The target was a lysozyme inhibitor of the LprI family from Desulfovibrio, possibly a single domain of it, and the binder was a nanobody of 122 residues. Everything I say about binding was inferred from computed structures, with nothing measured.

Target sequence: MNPPTGSQSTAPDADQDDFSPAQADSLFSPAYQACMDRAAGVTTDMQDCIAAELERLEKVIALKQVALAPVLGEERAKSLHEAVVAWESLRKNGSSAMYDPDGGTLSPLIASMWYLEQTARMAQWLNNLGENAE

Starting nanobody: EVQLQASGGGFVQPGGSLRLSCAASGSISSINVIGWFRQAPGKEREFVSAIFLNFSLFSYYADSVKGRFTISRDNSKNTVYLQMNSLRAEDTATYYCAPVTDDLTDANSPYWGQGTQVTVSS

Folding the sequences together gives this model.
Amino acid sequence: MNPPTGSQSTAPDADQDDFSPAQADSLFSPAYQACMDRAAGVTTDMQDCIAAELERLEKVIALKQVALAPVLGEERAKSLHEAVVAWESLRKNGSSAMYDPDGGTLSPLIASMWYLEQTARMAQWLNNLGENAE
Amino acid sequence: EVQLQASGGGFVQPGGSLRLSCAASGSISSINVIGWFRQAPGKEREFVSAIFLNFSLFSYYADSVKGRFTISRDNSKNTVYLQMNSLRAEDTATYYCAPVTDDLTDANSPYWGQGTQVTVSS
Repeated sequence: MNPPTGSQSTAPDADQDDFSPAQADSLFSPAYQACMDRAAGVTTDMQDCIAAELERLEKVIALKQVALAPVLGEERAKSLHEAVVAWESLRKNGSSAMYDPDGGTLSPLIASMWYLEQTARMAQWLNNLGENAE
Repeated sequence: EVQLQASGGGFVQPGGSLRLSCAASGSISSINVIGWFRQAPGKEREFVSAIFLNFSLFSYYADSVKGRFTISRDNSKNTVYLQMNSLRAEDTATYYCAPVTDDLTDANSPYWGQGTQVTVSS
């Protein structure tokens, strides 16, 4: 019978956390995760965390687009550009759709979180595309 | 209109565990945040934990329960859970789950429903 443990320092026994930093690090930076933990559910502080992570992710996206264009070749680079244009429209319009003016003080945060998540998924897709193109 | 119902309370000794369920009458896909709250006799209702649904994001815990309680959801069952470990007498209360539309630190919800009693006693 395995001894019960609540310690997270034991590597093979880390399943006690439902939202450990390890589960979120595929989309978001450790700095973002720490920022949101410090915000402790205070909406304005969470918005600041989102803004900082957006800035980071937008730099990643811009750099990956520049790096991928010559590797993909002309036809695929044009398709990537069109995808990025469509994605910009998607994240703006989808964020507006997530905002419920009657949805309480969390509604702007929910819209911002959706916007951030689409931005993180675009960065992830570009990273994966770069690995496959090489 | 989705109704949320808390269940799974009971009697447990100090150091014991219980798992509470928050079951929805329909799909919870339109609910962005579900929170657990508790109220002991003669005390104000207080925040316990909240989970953000439909995002690759996280949960929050009141300081008094961090490290002992875990909030989670079942992706297939329209249910949110509160796993309560290392229970203490101070955790004795009626526990409620509700949609959260305002700041998480405000225990303010129009839909409290029936609660479930948790009693931690020798």

I number each chain sequentially, without an antibody scheme. At the start, CDR1 rested Asn32 on the target's Ile110 and Val33 on its Leu106. CDR2 laid Phe52, Phe55 and Phe58 across a hydrophobic, helical surface formed by the target's Met36, Met46, Leu109, Ile110, Met113 and Trp114, while Ser56 hydrogen-bonded to its Glu117 and Arg121. Framework Tyr60 covered the target's Ala40, Gly41 and Met46 and bonded to its Met36 backbone. In CDR3, Thr101, Asp102 and Asp103 made hydrogen bonds around the target's Thr105, and Leu104 leaned on its Gly41. This design was the first incumbent, the one each mutant had to beat until it was replaced.

## Mutant 1: position 103

Here's my read on isoleucine in place of the binder's Asp103: probably a loss in predicted affinity. The aspartate's backbone had hydrogen-bonded to the target's Thr105, but the mutant could not be placed reliably. Isoleucine has the same backbone groups, so its branched, oily side chain may have disturbed the loop presenting them.

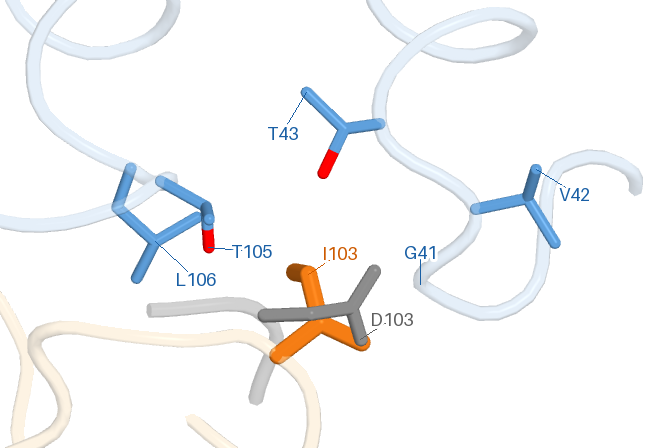
Isoleucine (orange) in place of Asp103 (gray), near the target's Gly41, Thr43, Thr105 and Leu106 (blue). Here and below, any dashes link polar atoms that lie close in one sampled model; the text counts only contacts that most of the models share.

## Mutant 2: position 102

With arginine in place of the binder's Asp102, modelled target engagement improved. The aspartate had bonded only to the backbone of the target's Thr105. In a shifted pose, arginine bonded to the backbone of the target's own Asp102, lay along its Gly103 and Gly104, and paired main chain to main chain with Thr105 and Leu106. A long, positive hydrogen-bond donor plausibly suited that exposed loop. The binder's Phe55 also reached the target's Met98, though Tyr60 lost Met36 and Met46. This mutant became the incumbent.

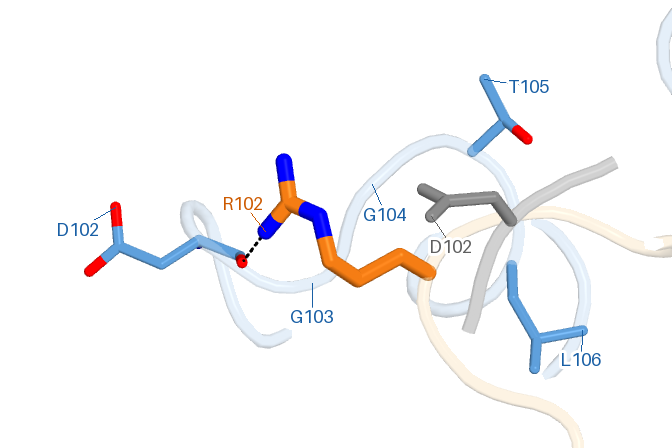
Arginine in place of Asp102, beside target residues Asp102 through Leu106.

## Mutant 3: position 102

Putting asparagine in place of the binder's Arg102 reduced predicted affinity. The pose moved, and asparagine bonded only to the backbone of the target's Thr105, much as aspartate had. It was presumably too short to span the glycine loop, so merely removing the original negative charge did not match arginine.

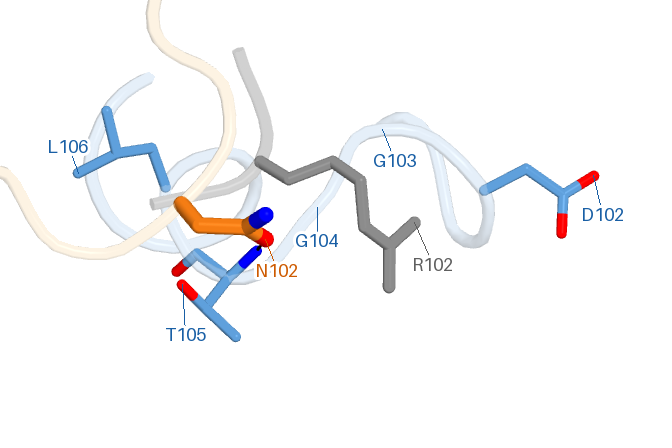
Asparagine in place of Arg102, beside target residues Asp102 through Leu106.

## Mutant 4: position 102

My read on threonine in place of the binder's Arg102 was a large loss in predicted affinity. The binder shifted, and arginine's hydrogen bonds gave way to a faint brush with the target's Thr105 and Leu106. Threonine is short and branches next to the backbone, which may have cost both reach and main-chain pairing.

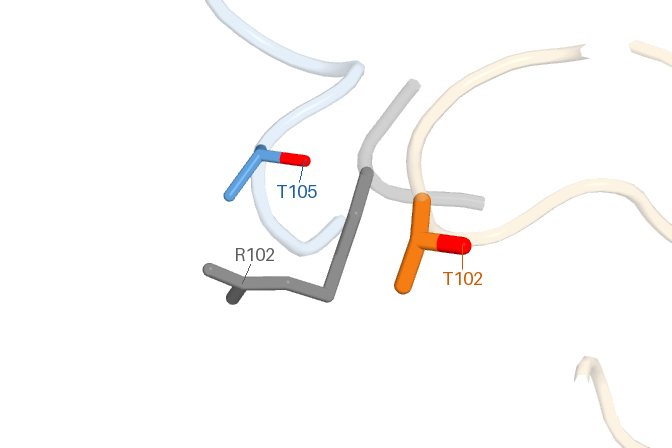
Threonine in place of Arg102 near the target's Thr105, with the old binder laid onto the new pose.

## Mutant 5: position 102

The computed effect of tyrosine in place of the binder's Arg102 was sharply reduced engagement. No trustworthy pose emerged to compare with arginine's hold on the target's glycine loop. Size alone apparently did not suffice, perhaps because a rigid, neutral ring cannot follow that backbone as a flexible, charged chain can.

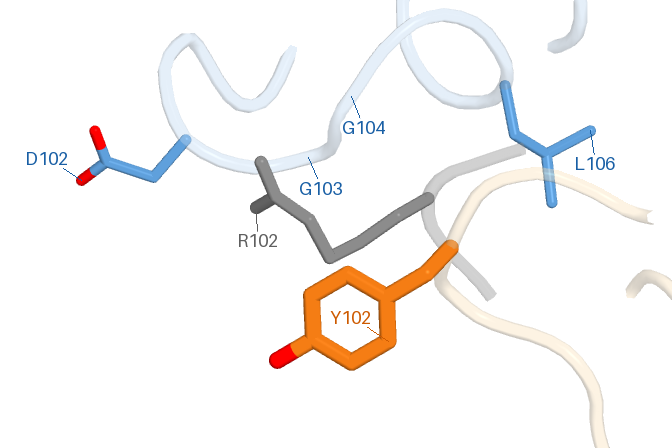
Tyrosine in place of Arg102, laid onto the earlier pose near the target's Asp102, Gly103, Gly104 and Leu106.

## Mutant 6: position 103

Leucine in place of the binder's Asp103 greatly reduced predicted affinity. In the incumbent, the aspartate hydrogen-bonded to the target's Thr105, a bond leucine's side chain cannot make, and the mutant found no dependable pose. Together with isoleucine, this suggested a polar site poorly served by hydrocarbon.

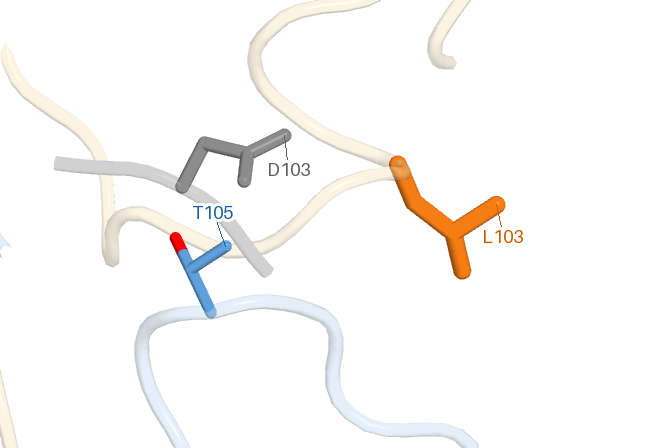
Leucine in place of Asp103, laid onto the earlier pose near the target's Thr105.

## Mutant 7: position 58

I read tryptophan in place of the binder's Phe58 as a loss in predicted affinity. Both rings lay against the target's Met36 and Met46, so the extra bulk found no new partner. The pose shifted and the binder's Arg102 left the target's Gly103, suggesting that the larger ring nudged the nanobody out of register.

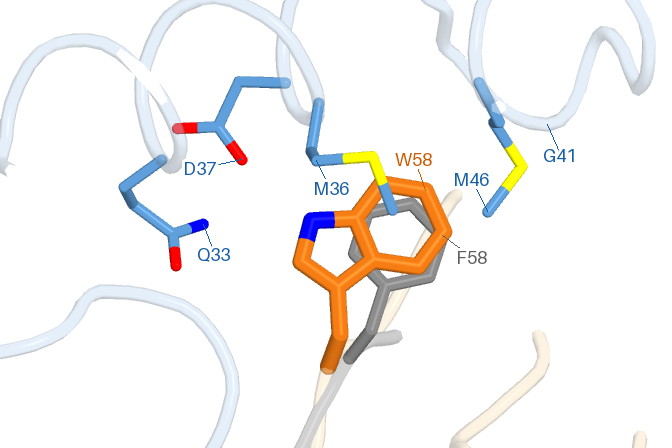
Tryptophan in place of Phe58, near the target's Met36, Asp37 and Met46.

## Mutant 8: position 101

With isoleucine in place of the binder's Thr101, modelled engagement was comparable to the incumbent's. Threonine by now only grazed the target's Leu106, and isoleucine only grazed Leu106 and Gly103. With so little contact, polarity seemed to matter little, and threonine stayed.

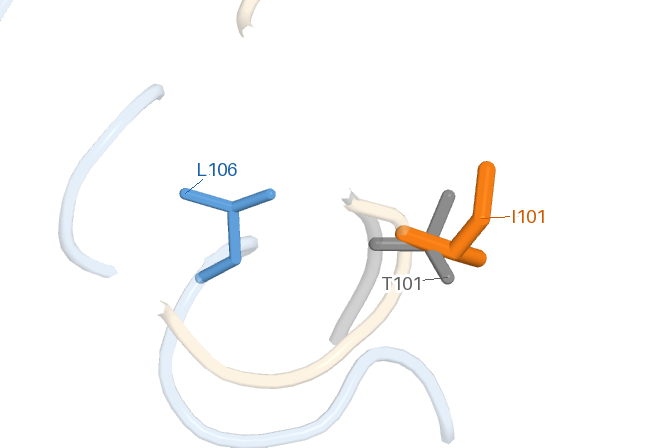
Isoleucine in place of Thr101 near the target's Leu106, with the old binder laid onto the new pose.

## Mutant 9: positions 58, 102 and 104

Valine in place of the binder's Phe58, lysine in place of Arg102 and valine in place of Leu104 together reduced predicted affinity. In a shifted pose, Val58 kept the target's Met36 and traded Met46 for Met113. Lysine retained arginine's hydrogen bonds but lost the target's Gly103. Val104 only skimmed the target's Gly41, Thr43 and Leu109, where leucine had sat snugly. That shortening was a plausible cause, but no mutation was isolated.

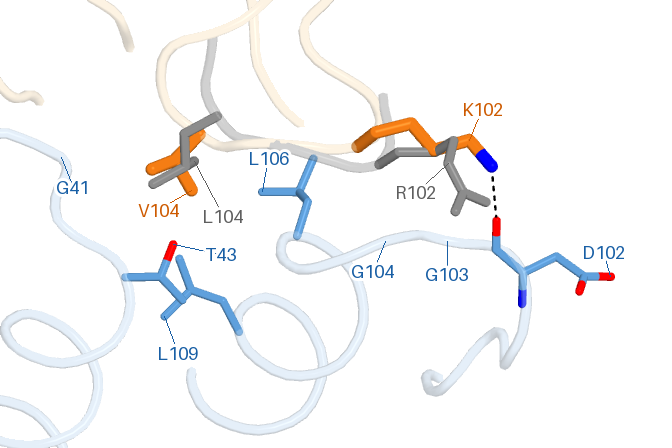
Lysine in place of Arg102 and valine in place of Leu104, near the target's Gly41, Thr43, Asp102, Gly104 and Leu109.

## Mutant 10: position 52

My reading of serine in place of the binder's Phe52 was a steep fall in predicted affinity. The ring had nestled among the target's Met46, Leu106, Ile110 and Met113, and without it the binder's position was uncertain. A small hydroxyl group probably left that greasy patch uncovered.

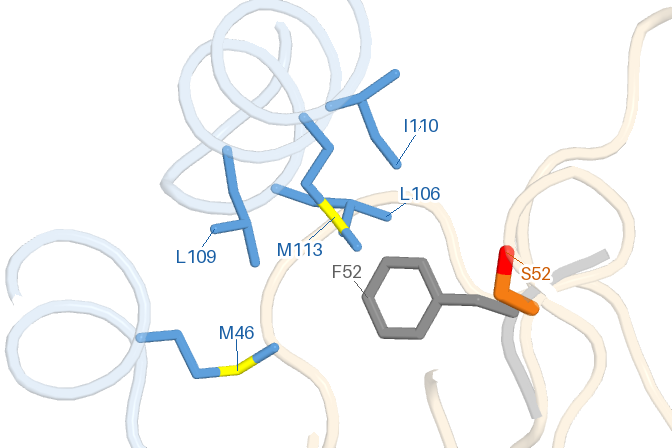
Serine in place of Phe52, laid onto the earlier pose among the target's Met46, Leu106, Ile110 and Met113.

## Mutant 11: position 52

Under tryptophan in place of the binder's Phe52, computed engagement dropped far below the incumbent's. Again no convincing pose appeared. Tryptophan is amply hydrophobic, so I inferred that the space between the target's Met46, Ile110 and Met113 fitted a phenyl ring but not the wider indole.

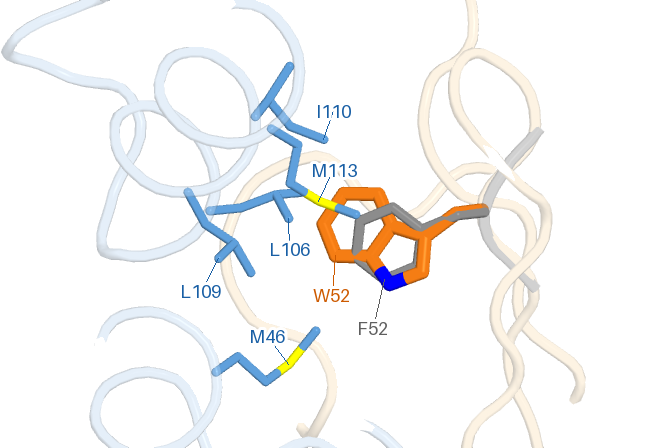
Tryptophan in place of Phe52, laid onto the earlier pose among the target's Met46, Leu106, Ile110 and Met113.

## Mutant 12: position 104

Substituting threonine in place of the binder's Leu104 cut predicted affinity severely. Leucine had bridged the target's Gly41, Thr43 and Leu109, whereas this mutant could not be docked with confidence. Like valine, threonine probably lacked the reach, and it also brought a hydroxyl to a largely nonpolar contact.

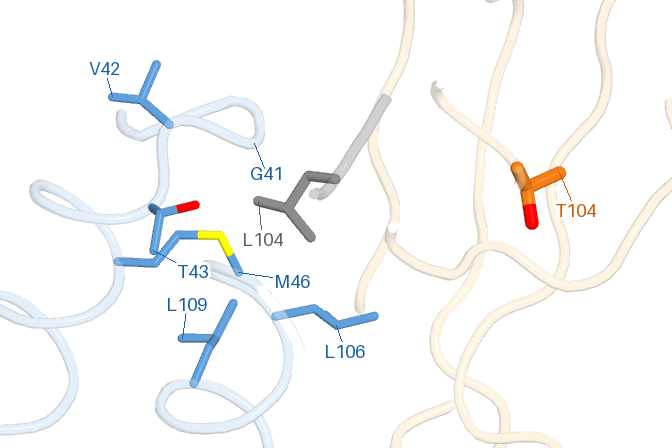
Threonine in place of Leu104, laid onto the earlier pose near the target's Gly41, Thr43 and Leu109.

## Mutant 13: positions 32, 54 and 56

Here's my read on tyrosine in place of the binder's Asn32, lysine in place of Asn54 and threonine in place of Ser56: probably a gain in predicted affinity. Position 32 stayed on the target's Ile110, and position 54 had no lasting contact either way. Serine had only flickered against the target's Phe28, Tyr32 and Met113, but threonine settled against that Tyr32 and Met113 and hydrogen-bonded to the tyrosine. The binder's Leu57 also met the target's Phe19. Threonine's added methyl may have helped, though the credit belonged to the set. All three were carried into the new incumbent.

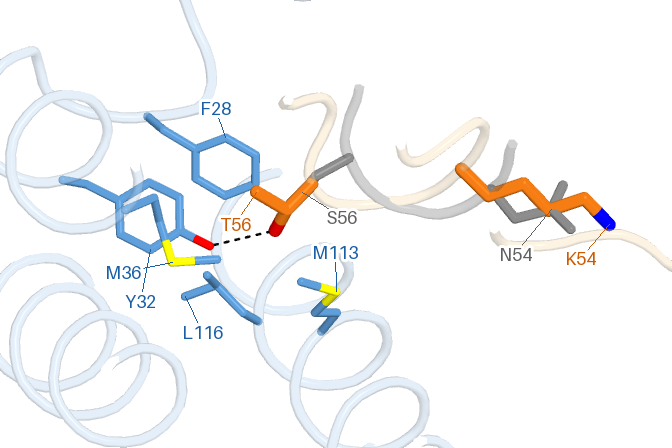
Threonine in place of Ser56 and lysine in place of Asn54, with the target's Phe28, Tyr32, Met36 and Met113.

## Mutant 14: positions 32, 55 and 56

With phenylalanine in place of the binder's Tyr32, threonine in place of Phe55 and valine in place of Thr56, modelled engagement was much reduced. Phe32 added the target's Met98, but position 55 gave up Met98, Ile110 and Met113, touching just Trp114 and Glu117. Valine, having no hydroxyl, lost the bond to the target's Tyr32. The pose shifted and the binder's Phe52 left Ile110. Lost hydrophobic cover seemed a likely cause, though the mutations could not be separated.

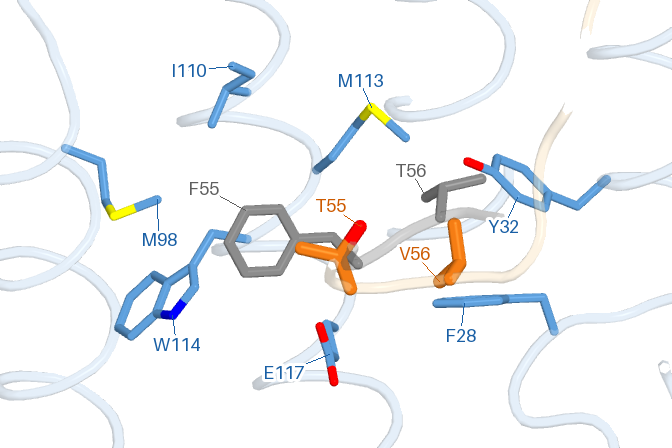
Threonine in place of Phe55 and valine in place of Thr56, near the target's Tyr32, Met98, Ile110, Met113 and Trp114.

## Mutant 15: position 57

Serine in place of the binder's Leu57 was neutral for predicted affinity. Leucine's contact with the target's Phe19 vanished, along with some packing elsewhere against Leu106 and Met98, while the binder's Thr56 gained the target's Phe28. The Phe19 contact, on a loop, appeared dispensable, but the incumbent kept its leucine.

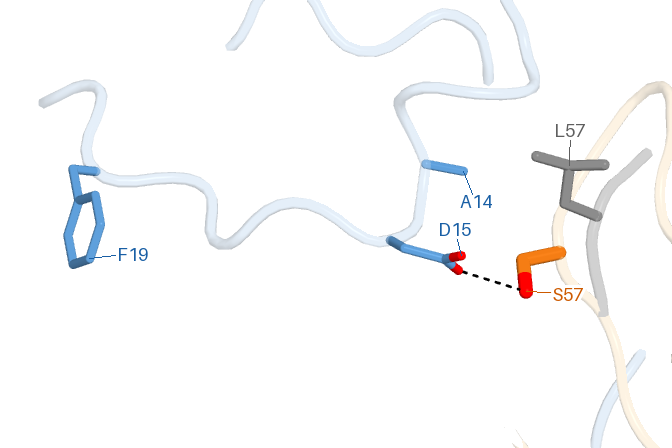
Serine in place of Leu57, near the target's Ala14, Asp15 and Phe19.

## Mutant 16: positions 52, 102 and 103

I read tyrosine in place of the binder's Phe52, threonine in place of Arg102 and arginine in place of Asp103 as a major loss in predicted affinity. These residues had held the target's hydrophobic patch, glycine loop and Thr105, and no credible pose remained. Thr102 had already fared badly alone, so this said little about the other two mutations.

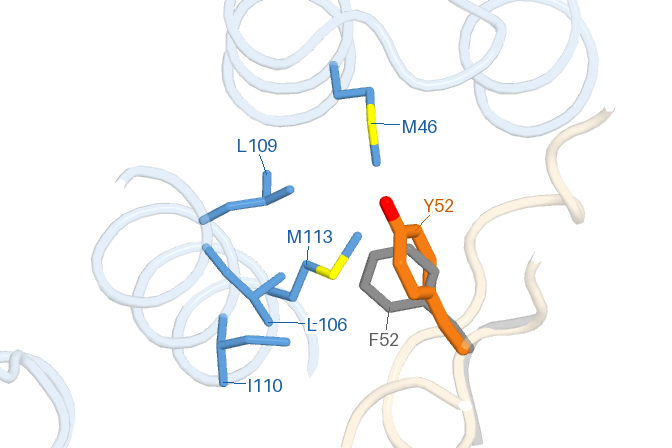
Tyrosine in place of Phe52, laid onto the earlier pose among the target's Met46, Leu106, Ile110 and Met113.

## Mutant 17: position 32

The effect of tryptophan in place of the binder's Tyr32 was weaker computed engagement. The indole kept the target's Ile110 and added Met98, while the binder's Thr56 lost the target's Met113. Extra bulk may have unsettled CDR2, but that exchange did not clearly explain the result.

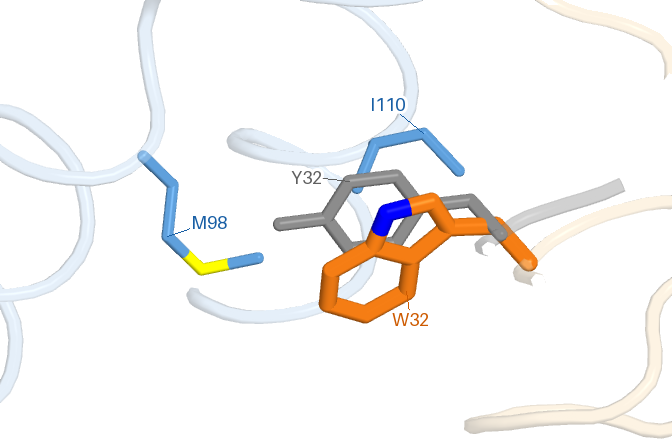
Tryptophan in place of Tyr32, beside the target's Met98 and Ile110.

## Mutant 18: position 58

Threonine in place of the binder's Phe58 enhanced predicted affinity. The ring had pressed against the target's Met36, Met46 and Met113, whereas threonine made only glancing contact with Met36, Asp37 and Met46. The binder's Val33 and Phe52 lost some packing too, but framework Arg73 gained a salt bridge to the target's Asp18. Local contacts did not account for the gain; less bulk may have let the binder settle differently, consistent with tryptophan's loss here. This mutant became the incumbent.

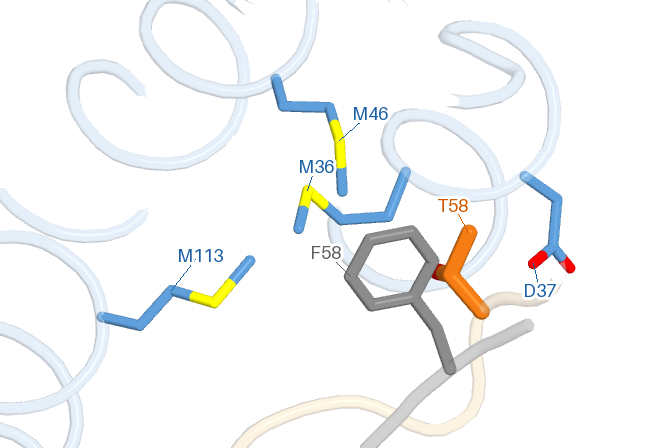
Threonine in place of Phe58, near the target's Met36, Asp37, Met46 and Met113.

## The resulting design

That last mutant was the best overall, carrying Tyr32, Lys54, Thr56, Thr58 and Arg102. Its predicted binding was far better than the starting design's, with moderate confidence in the interface.

Final nanobody: EVQLQASGGGFVQPGGSLRLSCAASGSISSIYVIGWFRQAPGKEREFVSAIFLKFTLTSYYADSVKGRFTISRDNSKNTVYLQMNSLRAEDTATYYCAPVTRDLTDANSPYWGQGTQVTVSS

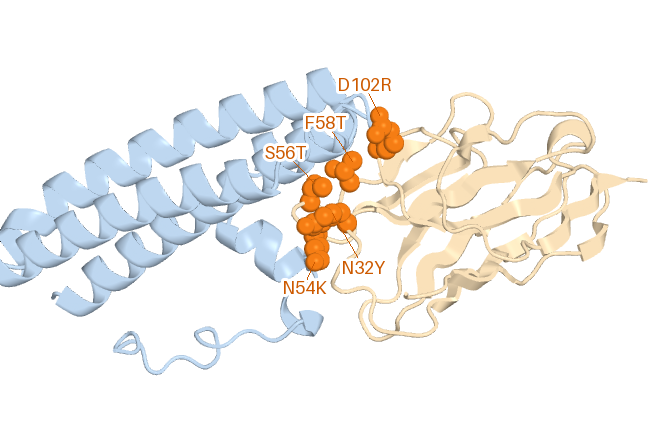
The final complex, with the target pale blue, the binder pale orange and the side chains that differ from the start as orange spheres.

So what did this target want? The predictions favored hydrophobic cover of the right size over its helices: the binder's Phe52 on the target's Met46 and Met113, Phe55 across Ile110, Met113 and Trp114, and Leu104 reaching Gly41, Thr43 and Leu109. Along the target's Asp102 to Leu106, they favored hydrogen bonding, from a long, flexible arginine at binder position 102 and a polar aspartate at 103.

Around that core, they favored a small threonine at binder position 58 and, with evidence mainly from combined mutations, tyrosine at 32 and threonine at 56. Positions 57 and 101 tolerated the changes tried. They disfavored tryptophan at 32, 52 or 58, shrinking 52 or 104, short or aromatic side chains at 102, and aliphatic ones at 103.